# Mutations in a minibinder against RlpA

The target is the probable endolytic peptidoglycan transglycosylase RlpA.

Target sequence: MKHSHLRRPATLALALGLAACSQLLSSCQQQQLAADYPGYKMAPYTVKGVHYVPMSVDQALHYRAEGIASHYEADGRRGAIGQKLYEGCLYAAHRTLPLPCVVRITNLSNGRSCKARVADRGPFINNRLIDVSSEVAHRLGFHSKGLDRVRVEVLSVGDGPWKRTL

Starting binder sequence: MSERRAREIGEAVLRLARSGEAKPVGQIPLLDGRWDQFYVSLPDGSVYKVSGEKLYDLDGRRRIPIDEAEIRELRRLLRELRRRQ

Predicted complex (target, then binder):
């Protein structure tokens, strides 16, 4: 007759198991399940008196640059296209690439590389090339160092029906 | 920057936006308009970023404490101040 409290331990154990599996998949799965961004965000914008004009899709497909990378917390904040940037996933911020796009980032100090989704604007201070999520910085081997020199190469621009590659 | 200093900054940003002394210095529109990113300058020249329901330093590396009701008020004030520019 008092079966409800005996069910709780079994229900809790199952829920914890499902939650653990869901958490392992959900941070990157949530990113993958986000709706496609329609088109490309390339509108000019101004920050702190500096006017930025994002490059065209065609220019971006040939983009290659070297410079200083830093990292930041992707703490569920919304990027410049309105998508949440979940912790543990592979994001980046760039001032002038069309959004969204996918880049290969290579750490020139150690040769490690990682793909990341560029879904935000910045960095706006100093002569930094790109900001990356903490997970990208870990994969590239520079998280504890804070900064490193990288090469950035565009692999694709746009989502779903808007996706372009060379 | 200490946590106490970060809380003081969040309070100052809101206070100065209420008084009209904070200056909107950039905006990145999002598709639905609700979640636009804003950049706000204080009279001392420091700049802060509003993204989602959070406030950050200019590069977005450090979160500045602010509660959800306050950030919604800040967004409304920044839209109004920008419209007057």
């Amino acid at each position: 007759m008092k079966h409800s409290h005996l069910r709780r331990p079994a229900t809790l154990a199952l829920a914890l198991g499902l939650a653990a599996c869901s958490q392992l998949l959900s941070s990157c799965q949530q990113q993958q399940l986000a709706a496609d961004y329609p088109g490309y965000k390339m509108a000019p914008y101004t920050v702190k008196g500096v006017h930025y004009v994002p490059m065209s899709v065609d220019q971006a497909l040939h983009y290659r640059a070297e410079g200083i990378a830093s990292h930041y917390e992707a703490d569920g904040r919304r990027g410049a296209i309105g998508q949440k940037l979940y912790e543990g996933c592979l994001y980046a911020a760039h001032r002038t690439l069309p959004l969204p796009c996918v880049v290969r980032i290579t750490n020139l100090s150690n040769g490690r590389s990682c793909k990341a989704r560029v879904a935000d604007r910045g960095p706006f201070i100093n002569n930094r090339l790109i900001d990356v999520s903490s997970e990208v910085a870990h994969r590239l081997g520079f998280h504890s160092k804070g900064l490193d020199r990288v090469r950035v190469e565009v692999l694709s621009v746009g989502d779903g029906p808007w996706k372009r590659t060379l | 920057m200490s946590e106490r200093r970060a809380r003081e900054i969040g309070e100052a940003v809101l206070r100065l936006a209420r008084s009209g002394e904070a200056k909107p210095v950039g905006q990145i529109p999002l598709l639905d308009g609700r979640w636009d990113q804003f950049y706000v300058s204080l009279p001392d020249g420091s700049v802060y970023k509003v993204s989602g329901e959070k406030l950050y330093d200019l590069d977005g590396r450090r979160r500045i404490p602010i509660d959800e009701a306050e950030i919604r008020e800040l967004r409304r004030l920044l839209r109004e101040l920008r419209r007057r520019q």

All structures and binding effects described here are computed, not measured.

1. Modeling suggests that with L58R the binder loses affinity relative to the starting design, which remains the baseline. Binder L58 sits in a loop and rests against target F124. The arginine variant cannot be placed reliably on the target, so its contacts are unknown, but a charged group is plausibly a poor substitute for leucine beside that ring.

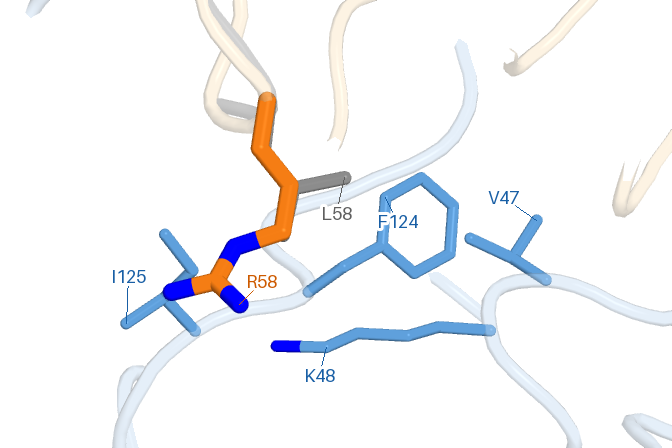
L58R laid onto the earlier design's pose near target V47, K48, F124 and I125, with the old side chain gray, the new one orange and target residues blue. Each close-up shows one of several predicted models, with close polar atoms joined by dashes; the text goes by what most predictions agree on, which may be fewer bonds.

2. Predicted binding after V47E is weaker, and the baseline stands. Binder V47, on strand 3, lies against target K48. Glutamate might be expected to pair with lysine, but the variant yields no dependable structure of the complex. The valine may be using the lysine's hydrocarbon stem, which a carboxylate would match poorly.

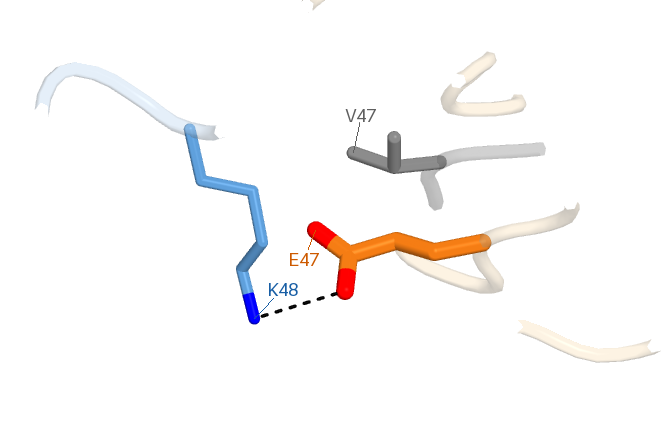
The binder mutation V47E beside target K48.

3. Grafting D59P onto the baseline loosens its predicted grip on the target, so the mutation is dropped. Binder loop residue D59 hydrogen-bonds to the backbone of target F124 and I125 and leans on I125. How the variant docks is uncertain. Proline has neither a polar side chain nor a backbone NH, so it probably forfeits those bonds and may also bend the loop.

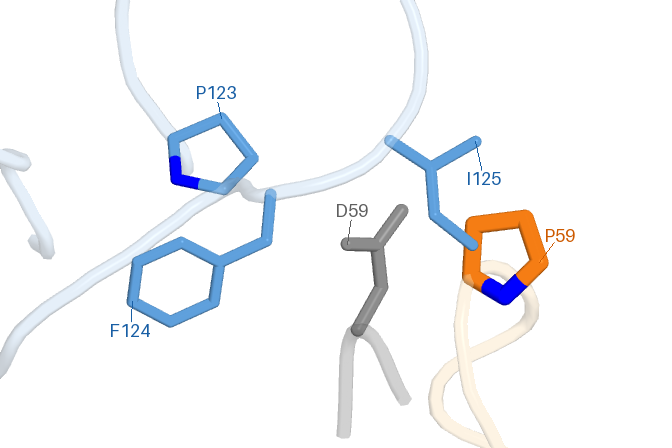
D59P superimposed on the earlier design's pose, with target P123, F124 and I125.

4. The S51T variant is predicted to bind more strongly and becomes the baseline. On binder strand 3, threonine keeps the hydrogen bond that serine makes to the backbone of target R78 and adds contact with target R77. The extra methyl group may help through that contact, or through threonine's greater preference for strands.

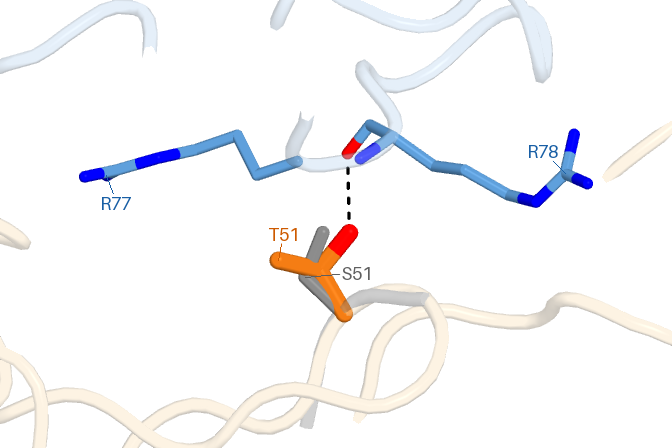
S51T with target R77 and R78.

5. The computed effect of K54S on binding is unfavorable, and the lysine stays. Binder K54, on strand 4, lies along target R77, whereas serine makes no lasting contact. Elsewhere, binder Q37 and K49 lose their bonds to target D120, binder L31 leaves target Y37, and K49 ends up near the like charge of target R77. The cost may come from this wider rearrangement as much as from the shorter side chain.

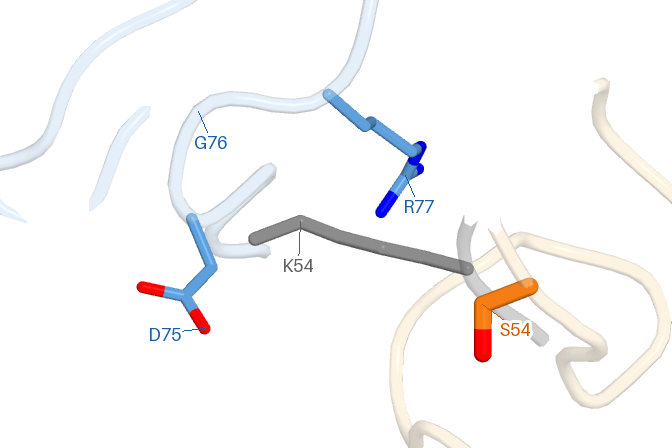
K54S with target D75, G76 and R77.

6. Modeling suggests that I28Y costs the binder a great deal of affinity, and it is set aside. Binder I28, on strand 1, nestles against target Y45 and R121. No trustworthy placement emerges for the variant. A reasonable inference is that a long, rigid tyrosine does not fit a space that suits a compact aliphatic side chain.

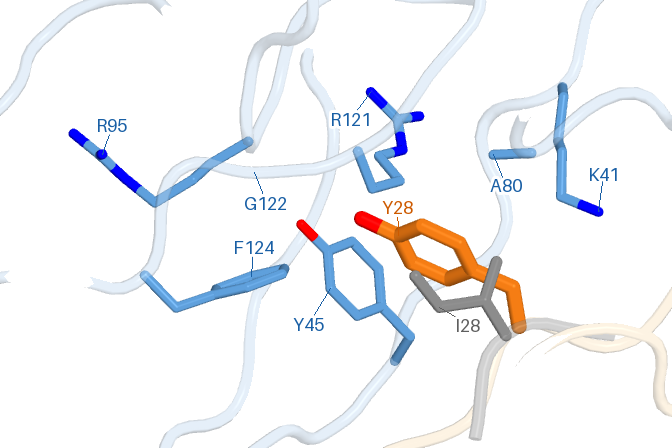
I28Y laid onto the earlier design's pose, among target residues including Y45, R121 and F124.

7. Binding after P24V is predicted to be stronger, and the mutation joins S51T in the baseline. Neither residue at this strand 1 position keeps steady contact with the target. Binder L58 gains contact with target K48 while binder T51 loses its contact with target R77, an exchange that does not clearly explain the gain. Valine suits strands much better than proline and may steady this one, where neighboring binder V25 bonds backbone to backbone with target K48.

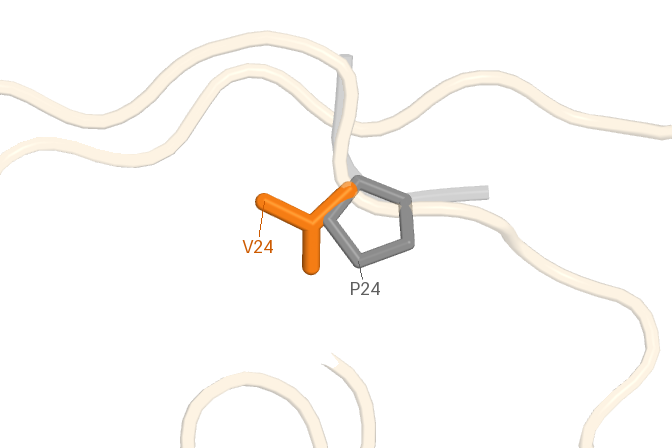
P24V, with no target residue close enough to be drawn.

8. Adding Y39F to the baseline improves its modeled grip, and the mutation is carried forward. On binder strand 2, both rings sit against target V47 and F124, so the contacts alone do not account for the difference. These partners are nonpolar, and removing the hydroxyl may spare the cost of burying a polar group beside them.

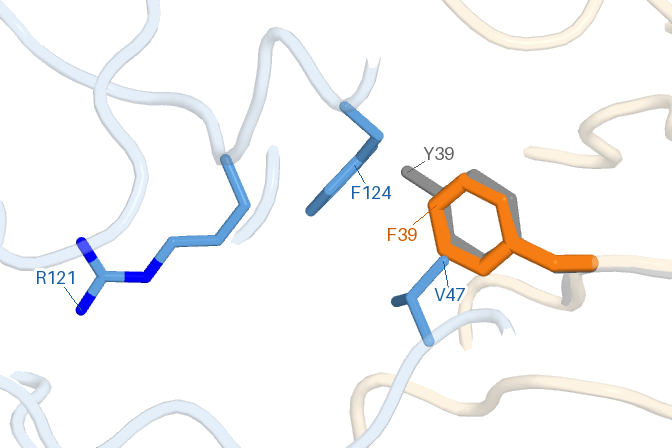
Y39F with target V47, R121 and F124.

9. The Y56W variant is expected to bind far less strongly than the baseline and is not kept. Binder Y56, on strand 4, both touches and hydrogen-bonds to target D75 and R77; tryptophan only rests on R77. The salt bridge from binder K49 to target D120 and the hydrogen bond from binder T51 to target R78 also disappear. The larger ring, lacking the hydroxyl, seems to disturb a polar network, and new contacts such as a salt bridge from binder K54 to target D75 do not compensate.

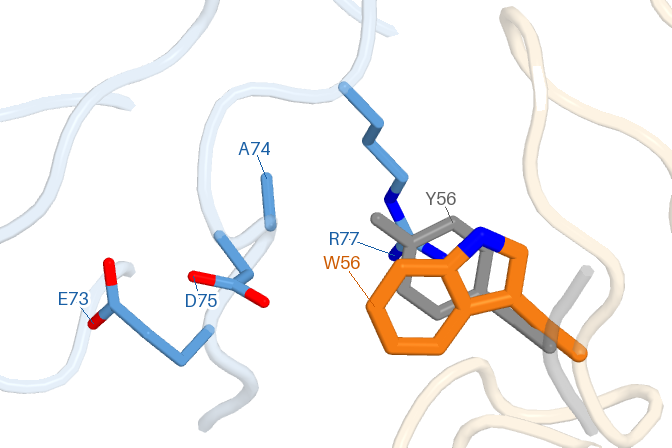
Y56W with target E73, A74, D75 and R77.

10. P29S has an unfavorable predicted effect on binding, so the proline remains. This binder loop position hydrogen-bonds to target K41 through its backbone with either residue, leaving the loss unexplained by contacts. Proline may hold the loop in a useful shape that the more flexible serine does not.

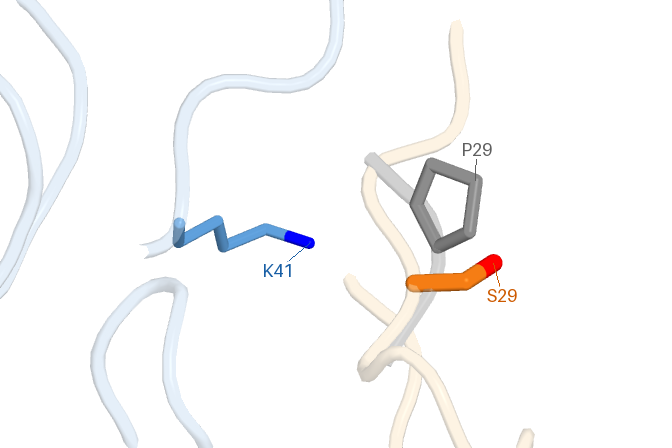
P29S beside target K41.

11. Modeling suggests that with L58Y the binder retains about the same affinity, and the baseline keeps leucine. Tyrosine preserves the contact with target F124, hydrogen-bonds to its backbone and reaches target V47 and K48. Binder Q27 and E53 gain bonds to target T46 and R78, respectively, while binder V25 no longer rests against K48. The position appears to accept either large hydrophobic side chain, and the added contacts bring no clear benefit.

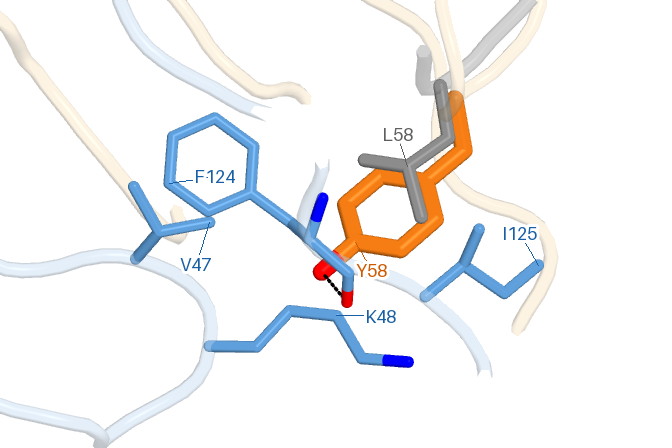
L58Y with target V47, K48, F124 and I125.

12. Computed binding after Q37V is much weaker, and the baseline is unchanged. From strand 2, binder Q37 hydrogen-bonds to target D120 and the backbone of target R78 while lying against target A80. Valine only grazes target G79 and A80. Although it favors strands, it lacks the reach and the amide that probably let glutamine link these two parts of the target.

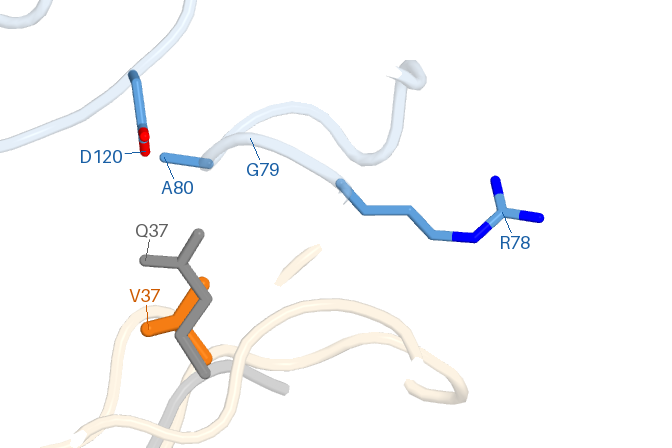
Q37V with target R78, G79, A80 and D120.

13. Introducing K49Y loosens the baseline's predicted hold on the target, so the lysine is retained. Binder K49, on strand 3, forms a salt bridge with target D120, whereas tyrosine merely brushes target R78 and D120. Losing the charge pair is the likely cost, and a new one between binder K54 and target D75 does not make up for it.

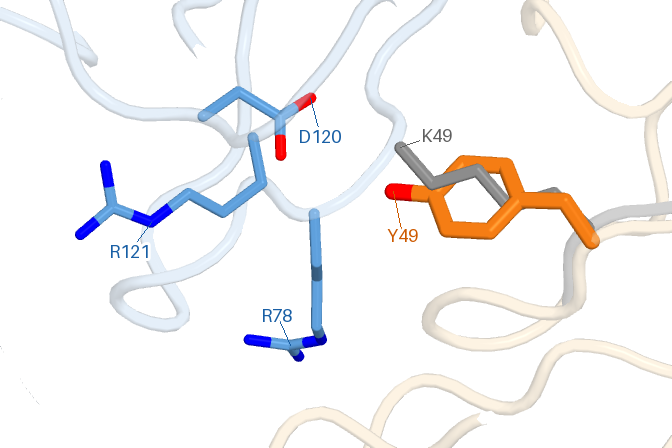
K49Y with target R78, D120 and R121.

14. In the model, the F39I variant binds far less strongly than the baseline, and it is discarded. Binder F39 meets both target V47 and F124, but isoleucine reaches only V47. Hydrophobic character alone appears insufficient: tyrosine and phenylalanine both reach F124, suggesting that contact between aromatic rings matters here.

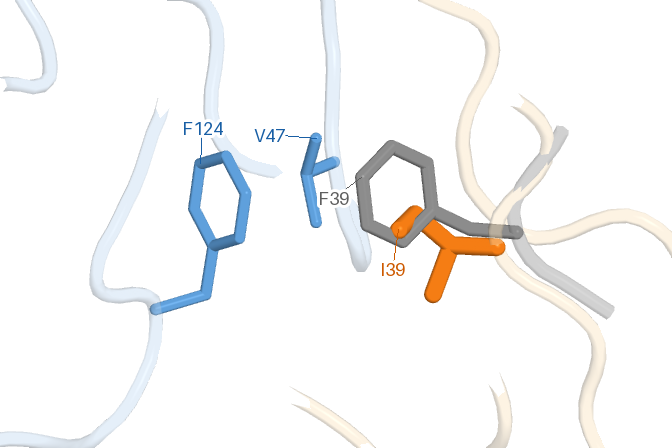
F39I with target V47 and F124.

15. The predicted effect of L30N on binding is roughly neutral, and the baseline keeps leucine. Binder loop residue L30 covers target A80, I81 and G82, while asparagine contacts only I81. Binder L31 gains contact with target Y37, and binder Q37 loses its hydrogen bond to the backbone of target R78. Either these changes offset one another or the lost contacts contribute little.

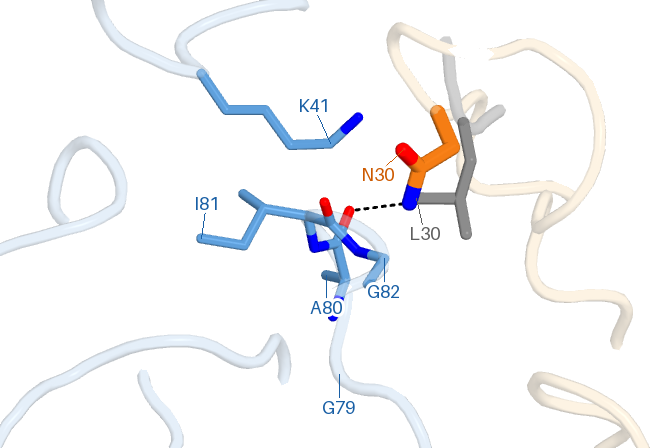
L30N with target K41, G79, A80, I81 and G82.

16. Modeling suggests a large loss of affinity with P29I, which is not adopted. The backbone hydrogen bond to target K41 survives, while binder L31 gains contact with target P38 and binder L30 loses contact with target G82. These small shifts hardly explain so large a drop. Together with P29S, the result suggests that proline's value lies in shaping the loop.

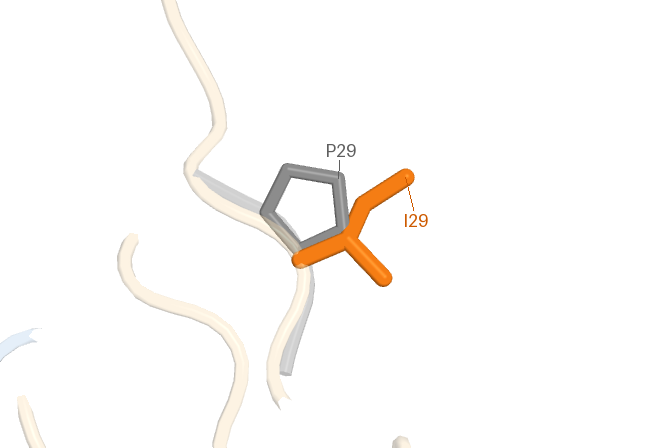
P29I, with no target residue near enough to be shown.

17. Predicted binding after F39R is far weaker, and phenylalanine stays. Binder F39 rests on target V47 and F124, but the arginine variant has no reliable bound structure to compare. Placing a charge against this nonpolar patch is probably costly, in keeping with the preference for phenylalanine over tyrosine.

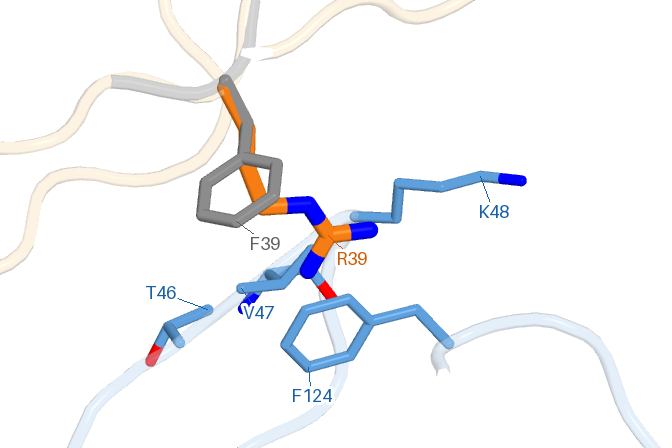
F39R laid onto the earlier design's pose, with target T46, V47, K48 and F124.

The best design overall carries P24V, Y39F and S51T. It is predicted to bind far better than the starting design, and its interface is modeled with confidence.

Final binder sequence: MSERRAREIGEAVLRLARSGEAKVVGQIPLLDGRWDQFFVSLPDGSVYKVTGEKLYDLDGRRRIPIDEAEIRELRRLLRELRRRQ

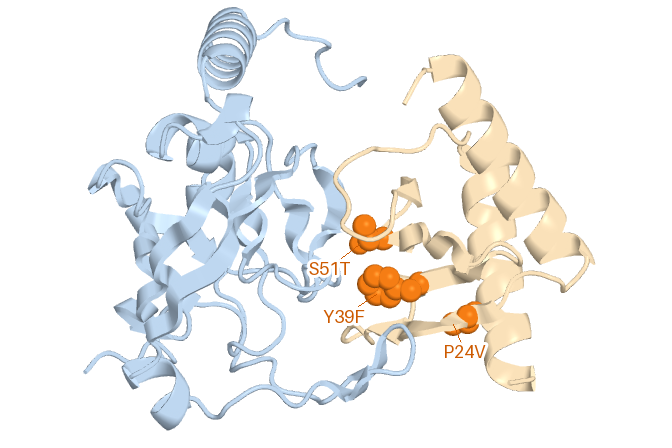
The whole final complex, with the target pale blue, the binder pale orange and the side chains that differ from the start shown as orange spheres.

Against RlpA, the predictions favor closely fitted nonpolar side chains beside a polar network. Target V47 and F124 are best met by phenylalanine at binder position 39, where tyrosine does less well and isoleucine and arginine do far worse. Target Y45 and R121 strongly favor binder I28 over the bulkier tyrosine. Binder position 58 accepts leucine or tyrosine but disfavors arginine, and binder position 47 prefers valine to glutamate.

On the polar side, the predictions favor an amide at binder position 37 and a positive charge at 49, both reaching target D120. Along target D75, R77 and R78, they favor binder T51, K54 and Y56, and at the backbone of target F124 and I125 they favor binder D59 over proline. Replacements that remove these hydrogen bonds or the salt bridge are generally best avoided, especially Q37V and Y56W.

Backbone shape also appears to count. The predictions favor valine over proline in the binder strand at position 24, but proline over serine or isoleucine in the loop at 29, while neighboring position 30 tolerates asparagine.